# Shaping a minibinder against a Streptomyces ABM domain-containing protein

The target is an ABM domain-containing protein from Streptomyces: MTSGFALVARFELRDEAGADAFDALVEQMLADVKVHEPGALAYIVHTVPDEPLTRIFYELYEDQAAFDRHQEQPHAQYFLTESEQHTCSLHVTFLRPDAGKTRW

The starting design is a minibinder of 78 residues: SEEELERILWALAAVAVVANKLRQRYREEGDEEMLALVEELLEAVRKAMHAAYQGEDSLPERLEEAGRVAREVARRIQ

A model of the two together, with the target as the first chain:
């Protein structure tokens, strides 16, 4: 657990129709993450107040290998390739978990 | 079969991973000809994955297109 691997991904989406399509793809992908990736410890998609075309993903994996396996999954690649048409930009910041609380 | 579809999806995902790395490389190098070819590959892969996930009858055609472009990319990297 102390070797956790995390990231924040910020998507800027083209328009509201594209954001709706993007959100549908997210729902499909998350269903597969829940079933197939026990090493994905948190996978939380956020809307941002007053930024209707922004989505921020927080992802926490038990280690680098779990993240690498996520990237290789067909559901992960399908999400990325299919959602690209709705995305203006994607910025990823990789994180090293340091301290925190995981239950609210 | 379900197992054949799963193998197809894993193969397409593997190609997408490689193609995305090549796209980044050719963008950085400014190789517009190779960038265009790799983007053609990514679009062919996208269509094949979409057909697979949606159960479309076009899947064999999409796979053949993706395979053709992938072989051309591989040939040019030599």
């Amino acid at each position: 657990m102390t070797s956790g691997f995390a990231l924040v991904a910020r998507f800027e989406l083209r328009d509201e129709a594209g954001a709706d399509a993007f959100d549908a793809l997210v729902e499909q992908m998350l269903a597969d993450v829940k079933v197939h990736e026990p090493g994905a410890l948190a996978y939380i998609v956020h809307t941002v107040p007053d930024e209707p075309l922004t989505r921020i993903f927080y992802e926490l994996y038990e280690d680098q290998a779990a993240f690498d396996r996520h990237q290789e999954q067909p559901h992960a690649q399908y999400f990325l390739t299919e959602s690209e048409q709705h995305t203006c930009s994607l910025h990823v910041t990789f994180l090293r978990p340091d301290a925190g609380k995981t239950r609210w | 079969s379900e197992e054949e579809l799963e193998r197809i999806l894993w193969a397409l995902a593997a190609v997408a991973v490689v193609a995305n790395k090549l796209r980044q490389r050719y963008r950085e190098e400014g190789d517009e000809e190779m960038l265009a070819l790799v983007e053609e590959l990514l679009e062919a892969v996208r269509k094949a994955m979409h057909a697979a996930y949606q159960g479309e009858d076009s899947l064999p055609e999409r796979l053949e297109e993706a395979g053709r472009v992938a072989r051309e990319v591989a040939r040019r990297i030599q």

The site is a mostly helical stretch of the target, roughly Q71 to Q85. On the binder's first helix, L9, W10 and A13 gather around target P74, with W10 also reaching target E72 and Q73. Binder A13, A16 and V17 lie against target Q77, and binder R23 forms a salt bridge with target E84.

On the binder's second helix, R46 touches target T81 and pairs with target E82, while M49 rests on target P74, Q77 and Y78. Binder H50 hydrogen-bonds to target Y78 and E82. Binder Y53 leans on target Y78 and hydrogen-bonds to the backbone of target H75.

All structures and effects described here come from computation, not experiment. Each round makes substitutions in the reference, the best binder so far, which changes only when a variant improves on it.

## The helices facing target P74 and Q77

Round 1 introduces V18->P, and predicted affinity falls relative to the reference. Neither residue makes steady contact with the target. Proline lacks the backbone hydrogen that a helix needs, so it probably disturbs the first helix, a cost that a new hydrogen bond from binder N20 to target Q77 does not repay.

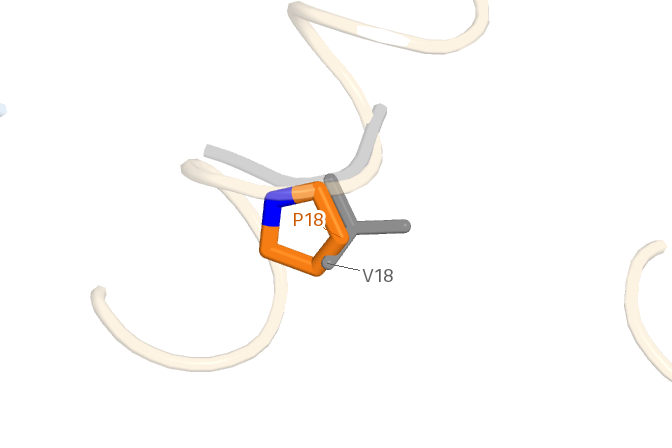
Binder V18->P, with the old side chain gray and the new one orange; target residues, blue in other close-ups, are too distant to appear. These views use one predicted model apiece and draw its polar contacts as dashes; the discussion ignores those that don't recur across predictions.

With L9->M and R23->H in round 2, the binder is predicted to be far looser. Methionine still touches target P74, but histidine, shorter than arginine and mostly uncharged, gives up the salt bridge to target E84. Binder Y53 also loses its bond to the target backbone. The missing charge pair is a plausible cause, though the substitutions are not tested separately.

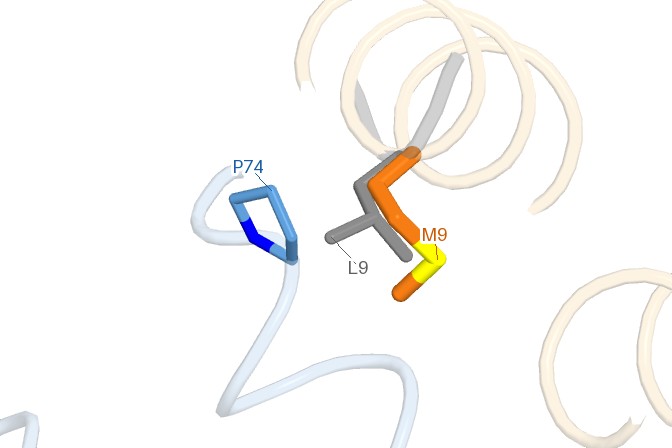
Binder L9->M beside target P74.

If the binder takes L9->V and V17->H, as in round 3, it is expected to bind less strongly. V9 stays on target P74, while position 17 trades target Q77 for Q71. On the second helix, binder M49 leaves target P74, Y53 loses its backbone bond, and H50 settles against target E82 but drops its bond to target Y78. These distant changes suggest that the whole binder shifts.

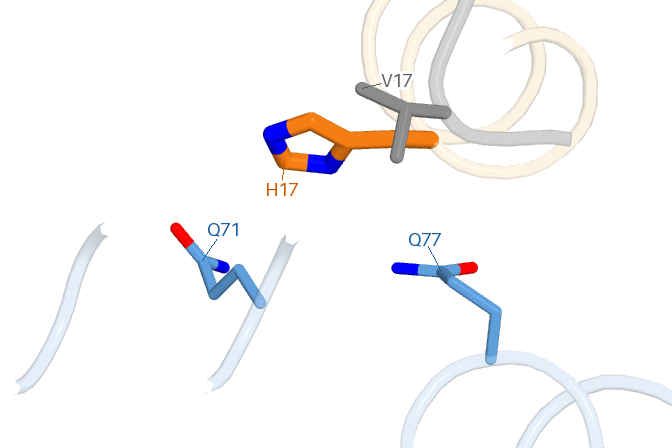
Binder V17->H with target Q71 and Q77.

Round 4 combines V17->T and M49->W, which greatly destabilizes the modelled complex. Both original residues touch target Q77, but the variant cannot be placed reliably, so its contacts are unknown. Added polarity at 17 or added bulk at 49 could be responsible.

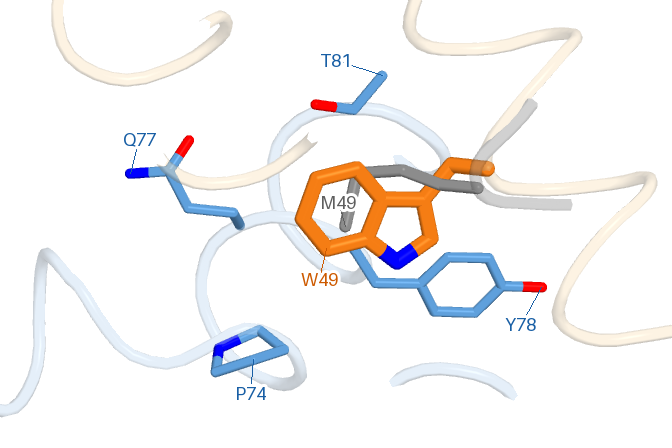
Binder M49->W with target P74, Q77, Y78 and T81.

Round 5 makes I77->V in the binder's third helix, and predicted affinity about matches the reference. Neither side chain holds a contact with the target, so losing a methyl group here appears to matter little. The starting design remains the reference.

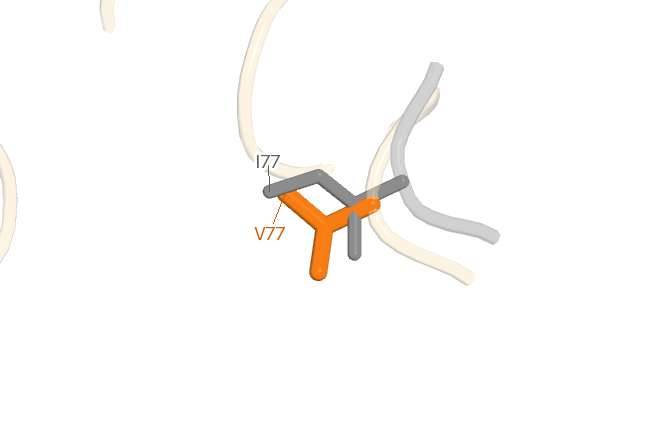
Binder I77->V, with no target residue near enough to draw.

## The middle of the site, around target Q77 and Y78

With A16->R and H50->K in round 6, the modelled binder is much looser. R16 hydrogen-bonds to target Q77 and reaches target T81, while K50 touches target Y78 and E82 without histidine's hydrogen bonds. Binder A13 gains a backbone bond to target Q77, and binder Y53 meets target P74. However, binder A13 and V17 no longer pack against target Q77, and the salt bridge from binder R23 disappears. New contacts can come at the expense of existing ones.

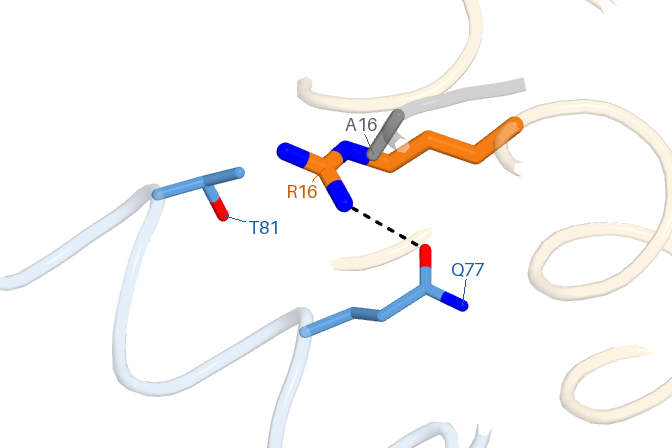
Binder A16->R with target Q77 and T81.

If the binder receives M49->L, in round 7, it is predicted to bind more strongly. Methionine spreads across target P74, Q77 and Y78, whereas leucine touches only Y78, and binder H50 now also packs against target E82. Leucine is similarly hydrophobic but less flexible, and may seat the second helix more neatly. This variant becomes the reference.

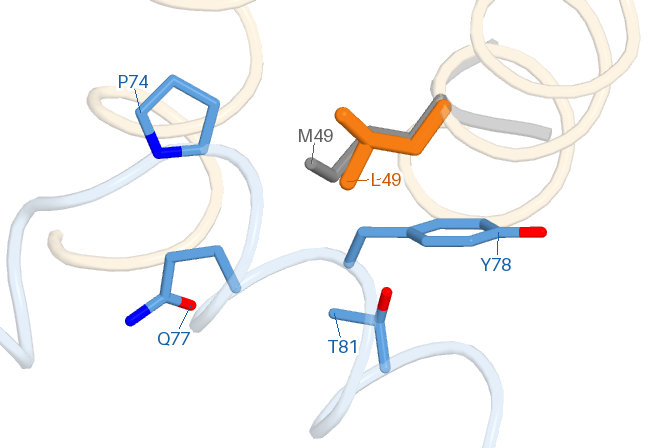
Binder M49->L with target P74, Q77, Y78 and T81.

Round 8 pairs V17->E with L49->A and is computed to destabilize the complex severely. No dependable binding arrangement emerges. Glutamate puts a charge where valine lies against target Q77, and alanine removes most of the side chain that meets target Y78. Either could do the damage.

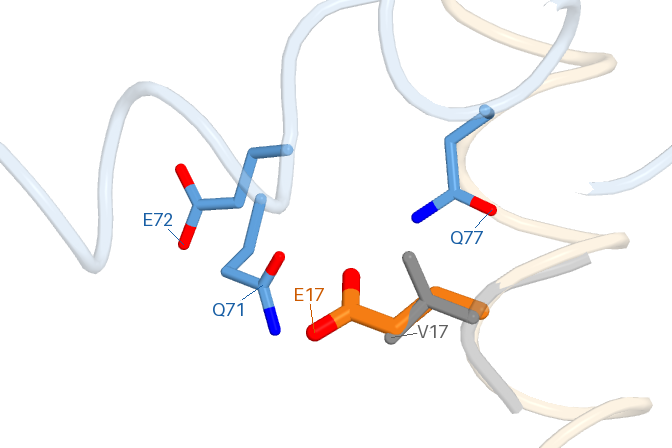
Binder V17->E with target Q71, E72 and Q77.

Round 9 tests A13->S alone, and predicted affinity drops sharply. Serine keeps alanine's contacts with target P74 and Q77 and adds hydrogen bonds to the backbone of target E72 and Q73. Binder W10 also picks up target E72. These gains do not explain the result, although stripping water from a hydroxyl in a tight space may cost more than its new bonds return.

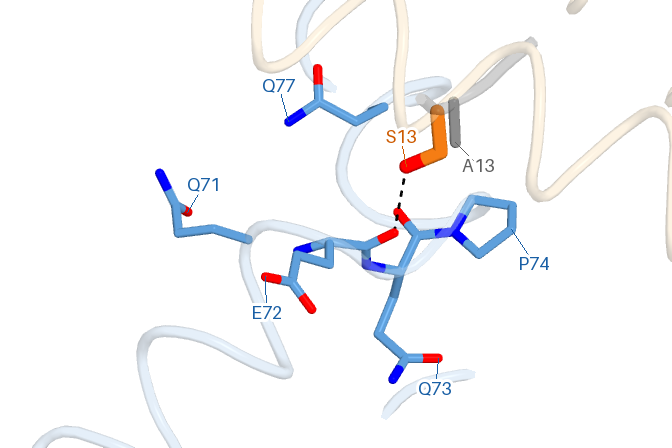
Binder A13->S among target Q71, E72, Q73, P74 and Q77.

With R23->A and H50->L in round 10, the binder is expected to be far looser, and its position on the target is uncertain. Alanine cannot form the salt bridge to target E84, nor leucine the hydrogen bonds to target Y78 and E82. This acidic part of the site probably needs polar partners.

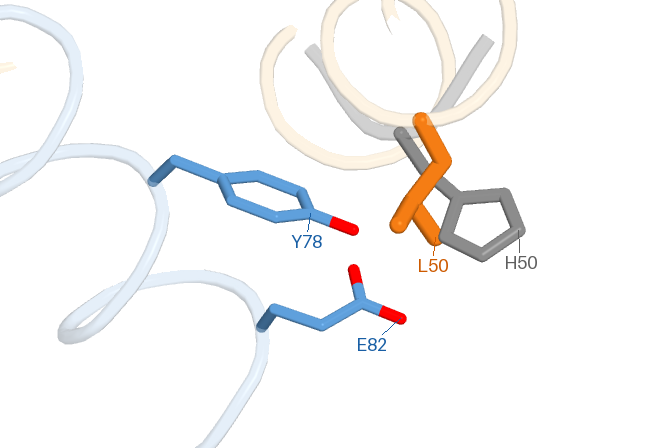
Binder H50->L with target Y78 and E82, the variant laid onto the earlier design's pose.

If the binder carries L49->V, as in round 11, it is predicted to bind much less strongly. There is no trustworthy pose from which to read contacts. Valine is shorter than leucine and branches next to the backbone, so it may both fall short of target Y78 and suit the helix less well.

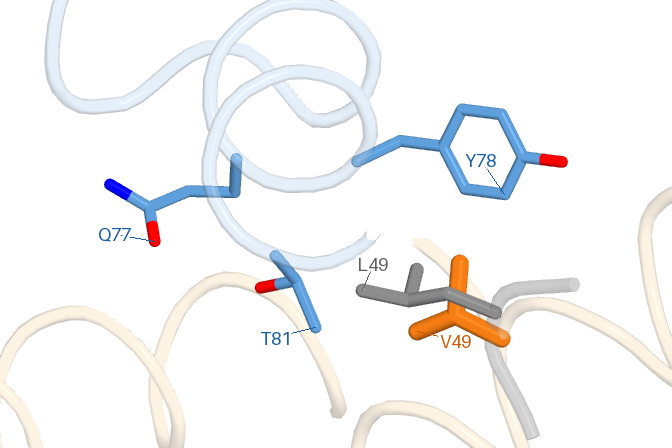
Binder L49->V with target Q77, Y78 and T81.

## From target Y78 toward E84

Round 12 brings L9->K and N20->F, which together stabilize the predicted complex. Lysine keeps the contact with target P74, presumably through its hydrocarbon stem. Where N20 only grazes target Q77, F20 lies against target L80 and T81, and binder Y53 gains a hydrogen bond to the backbone of target P74. Covering nonpolar surface with the ring is an attractive explanation, but the credit belongs to the pair. Both join L49 in the new reference.

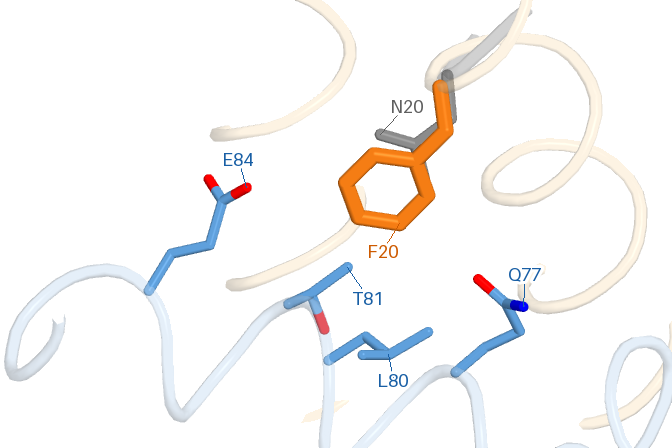
Binder N20->F with target Q77, L80, T81 and E84.

Round 13 introduces L49->W, and computed affinity falls steeply. The variant finds no convincing placement. Tryptophan, already seen here in round 4, now stands alone, and its large ring system is probably too much for the space leucine fills beside target Y78.

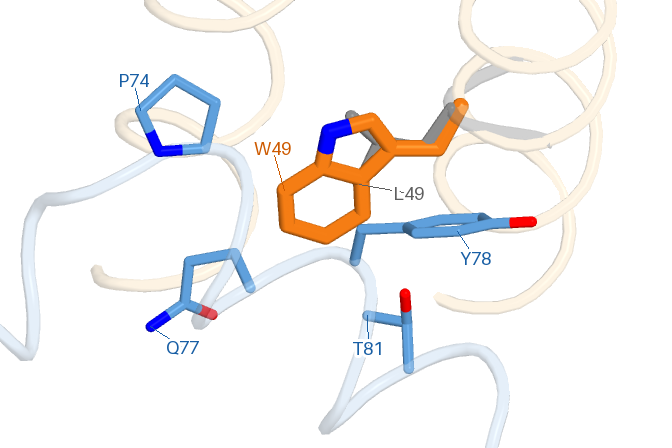
Binder L49->W with target P74, Q77, Y78 and T81, the variant laid onto the earlier design's pose.

With A16->V and F20->H in round 14, the prediction is a far looser binder. V16 keeps target Q77 and adds target T81, but H20 leaves target L80 and merely brushes target Q77 and T81. Binder H50 gains a bond to target Y78, while binder Y53 loses its bond to target P74. Crowding at 16 and poorer nonpolar cover at 20 are both possible causes.

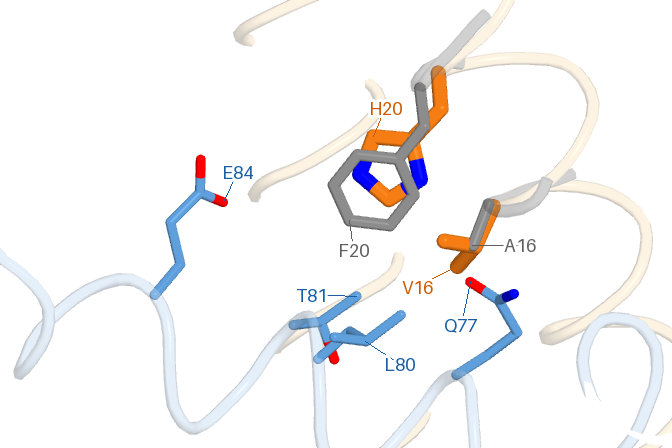
Binder F20->H and A16->V with target Q77, L80, T81 and E84.

If round 15's A16->I and R23->M are made, the binder is expected to hold the target much more weakly. I16 touches target T81 as well as Q77, but neutral M23 abandons target E84. Binder F20 also slips off target L80, and binder R46 stops packing against target E82. Every enlargement at 16 and every replacement at 23 has fared badly, though always alongside another substitution.

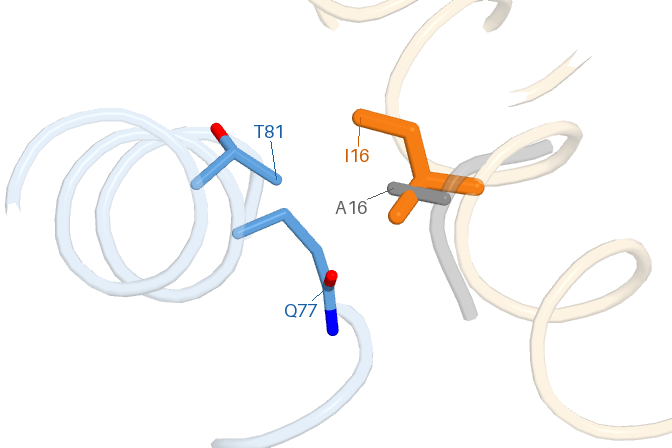
Binder A16->I with target Q77 and T81.

## The flanks at target E82 and P74

Round 16 combines K9->R and H50->Y, leaving the stability of the modelled complex about unchanged. Arginine, long and positive like lysine, stays on target P74. Y50 loses histidine's hydrogen bond to target E82 but lies against both target Y78 and E82, which may compensate. The reference keeps K9 and H50.

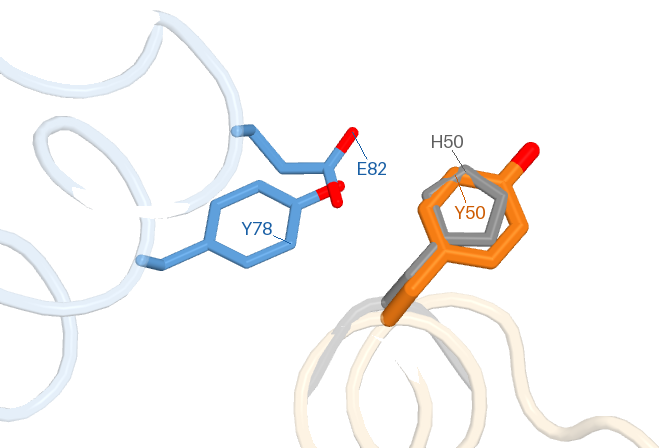
Binder H50->Y with target Y78 and E82.

Round 17 makes K9->I and W10->M, and predicted affinity decreases greatly. Both new residues touch target P74, but position 10 loses target Q73. Methionine may be a poor substitute for tryptophan's broad face, and the branched, uncharged residue at 9 may also contribute.

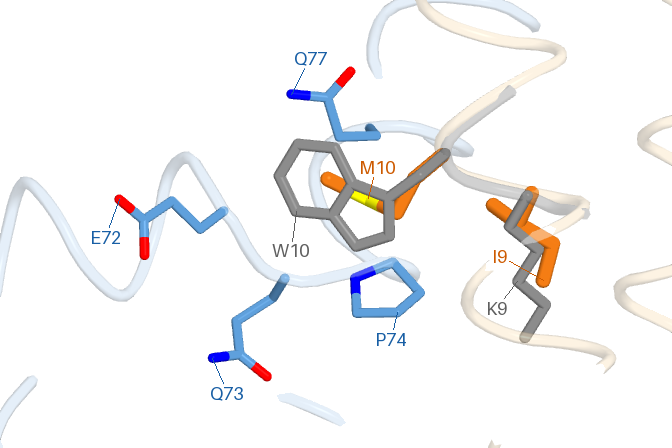
Binder W10->M and K9->I with target E72, Q73, P74 and Q77, the old binder laid onto the new pose.

With K9->Y in round 18, the binder is computed to be much looser. Tyrosine touches target P74 just as lysine does, so the contacts offer no explanation. The position may prefer a flexible chain or a positive charge to a rigid ring.

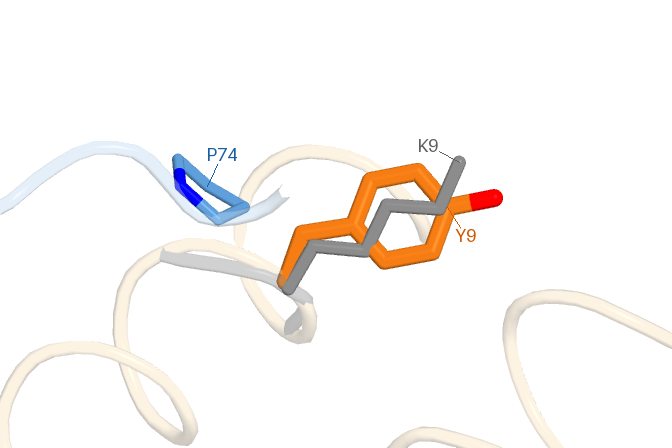
Binder K9->Y beside target P74.

## The interface as a whole

The best design comes from round 12. It carries L9->K, N20->F and M49->L, has a confidently modelled interface, and is predicted to bind far better than the starting design.

Its sequence is: SEEELERIKWALAAVAVVAFKLRQRYREEGDEEMLALVEELLEAVRKALHAAYQGEDSLPERLEEAGRVAREVARRIQ

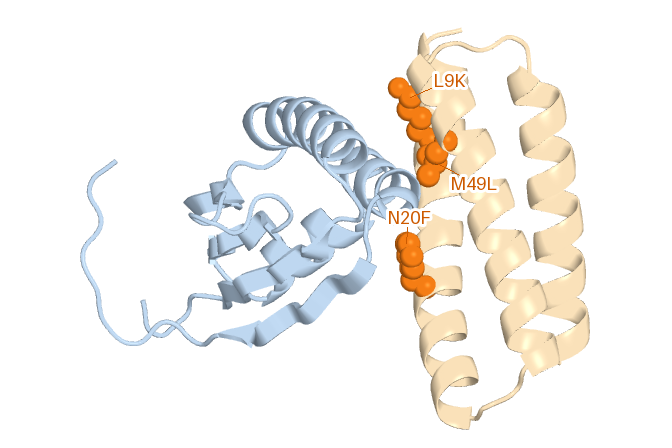
The whole final complex, with the target pale blue, the binder pale orange and the side chains that differ from the start as orange spheres.

On the binder's first helix, the predictions favor a long, flexible residue such as lysine at 9 and tryptophan at 10, both against target P74. They favor compact, nonpolar A13, A16 and V17 around target Q77, phenylalanine at 20 over target L80 and T81, and arginine at 23 opposite target E84. Of these positions, only 9 and 13 are tested alone, so the other preferences are less certain.

On the second helix, they favor leucine at 49 against target Y78, with methionine next best. Binder R46, Y53 and Q54 are never varied, but in the best design R46 pairs with target E82, Y53 bonds to the backbone of target P74 and H75, and Q54 bonds to target Y78. Histidine suits position 50 beside target E82, and tyrosine appears tolerable there when paired with binder R9.

The predictions argue against proline within the first helix, tyrosine at 9, serine at 13, and valine or tryptophan at 49. More tentatively, they discourage bulk at 16, polar residues at 17 and loss of the charge at 23. Overall they favor a close nonpolar fit bordered by salt bridges, and extra hydrogen bonds alone do not ensure a better design.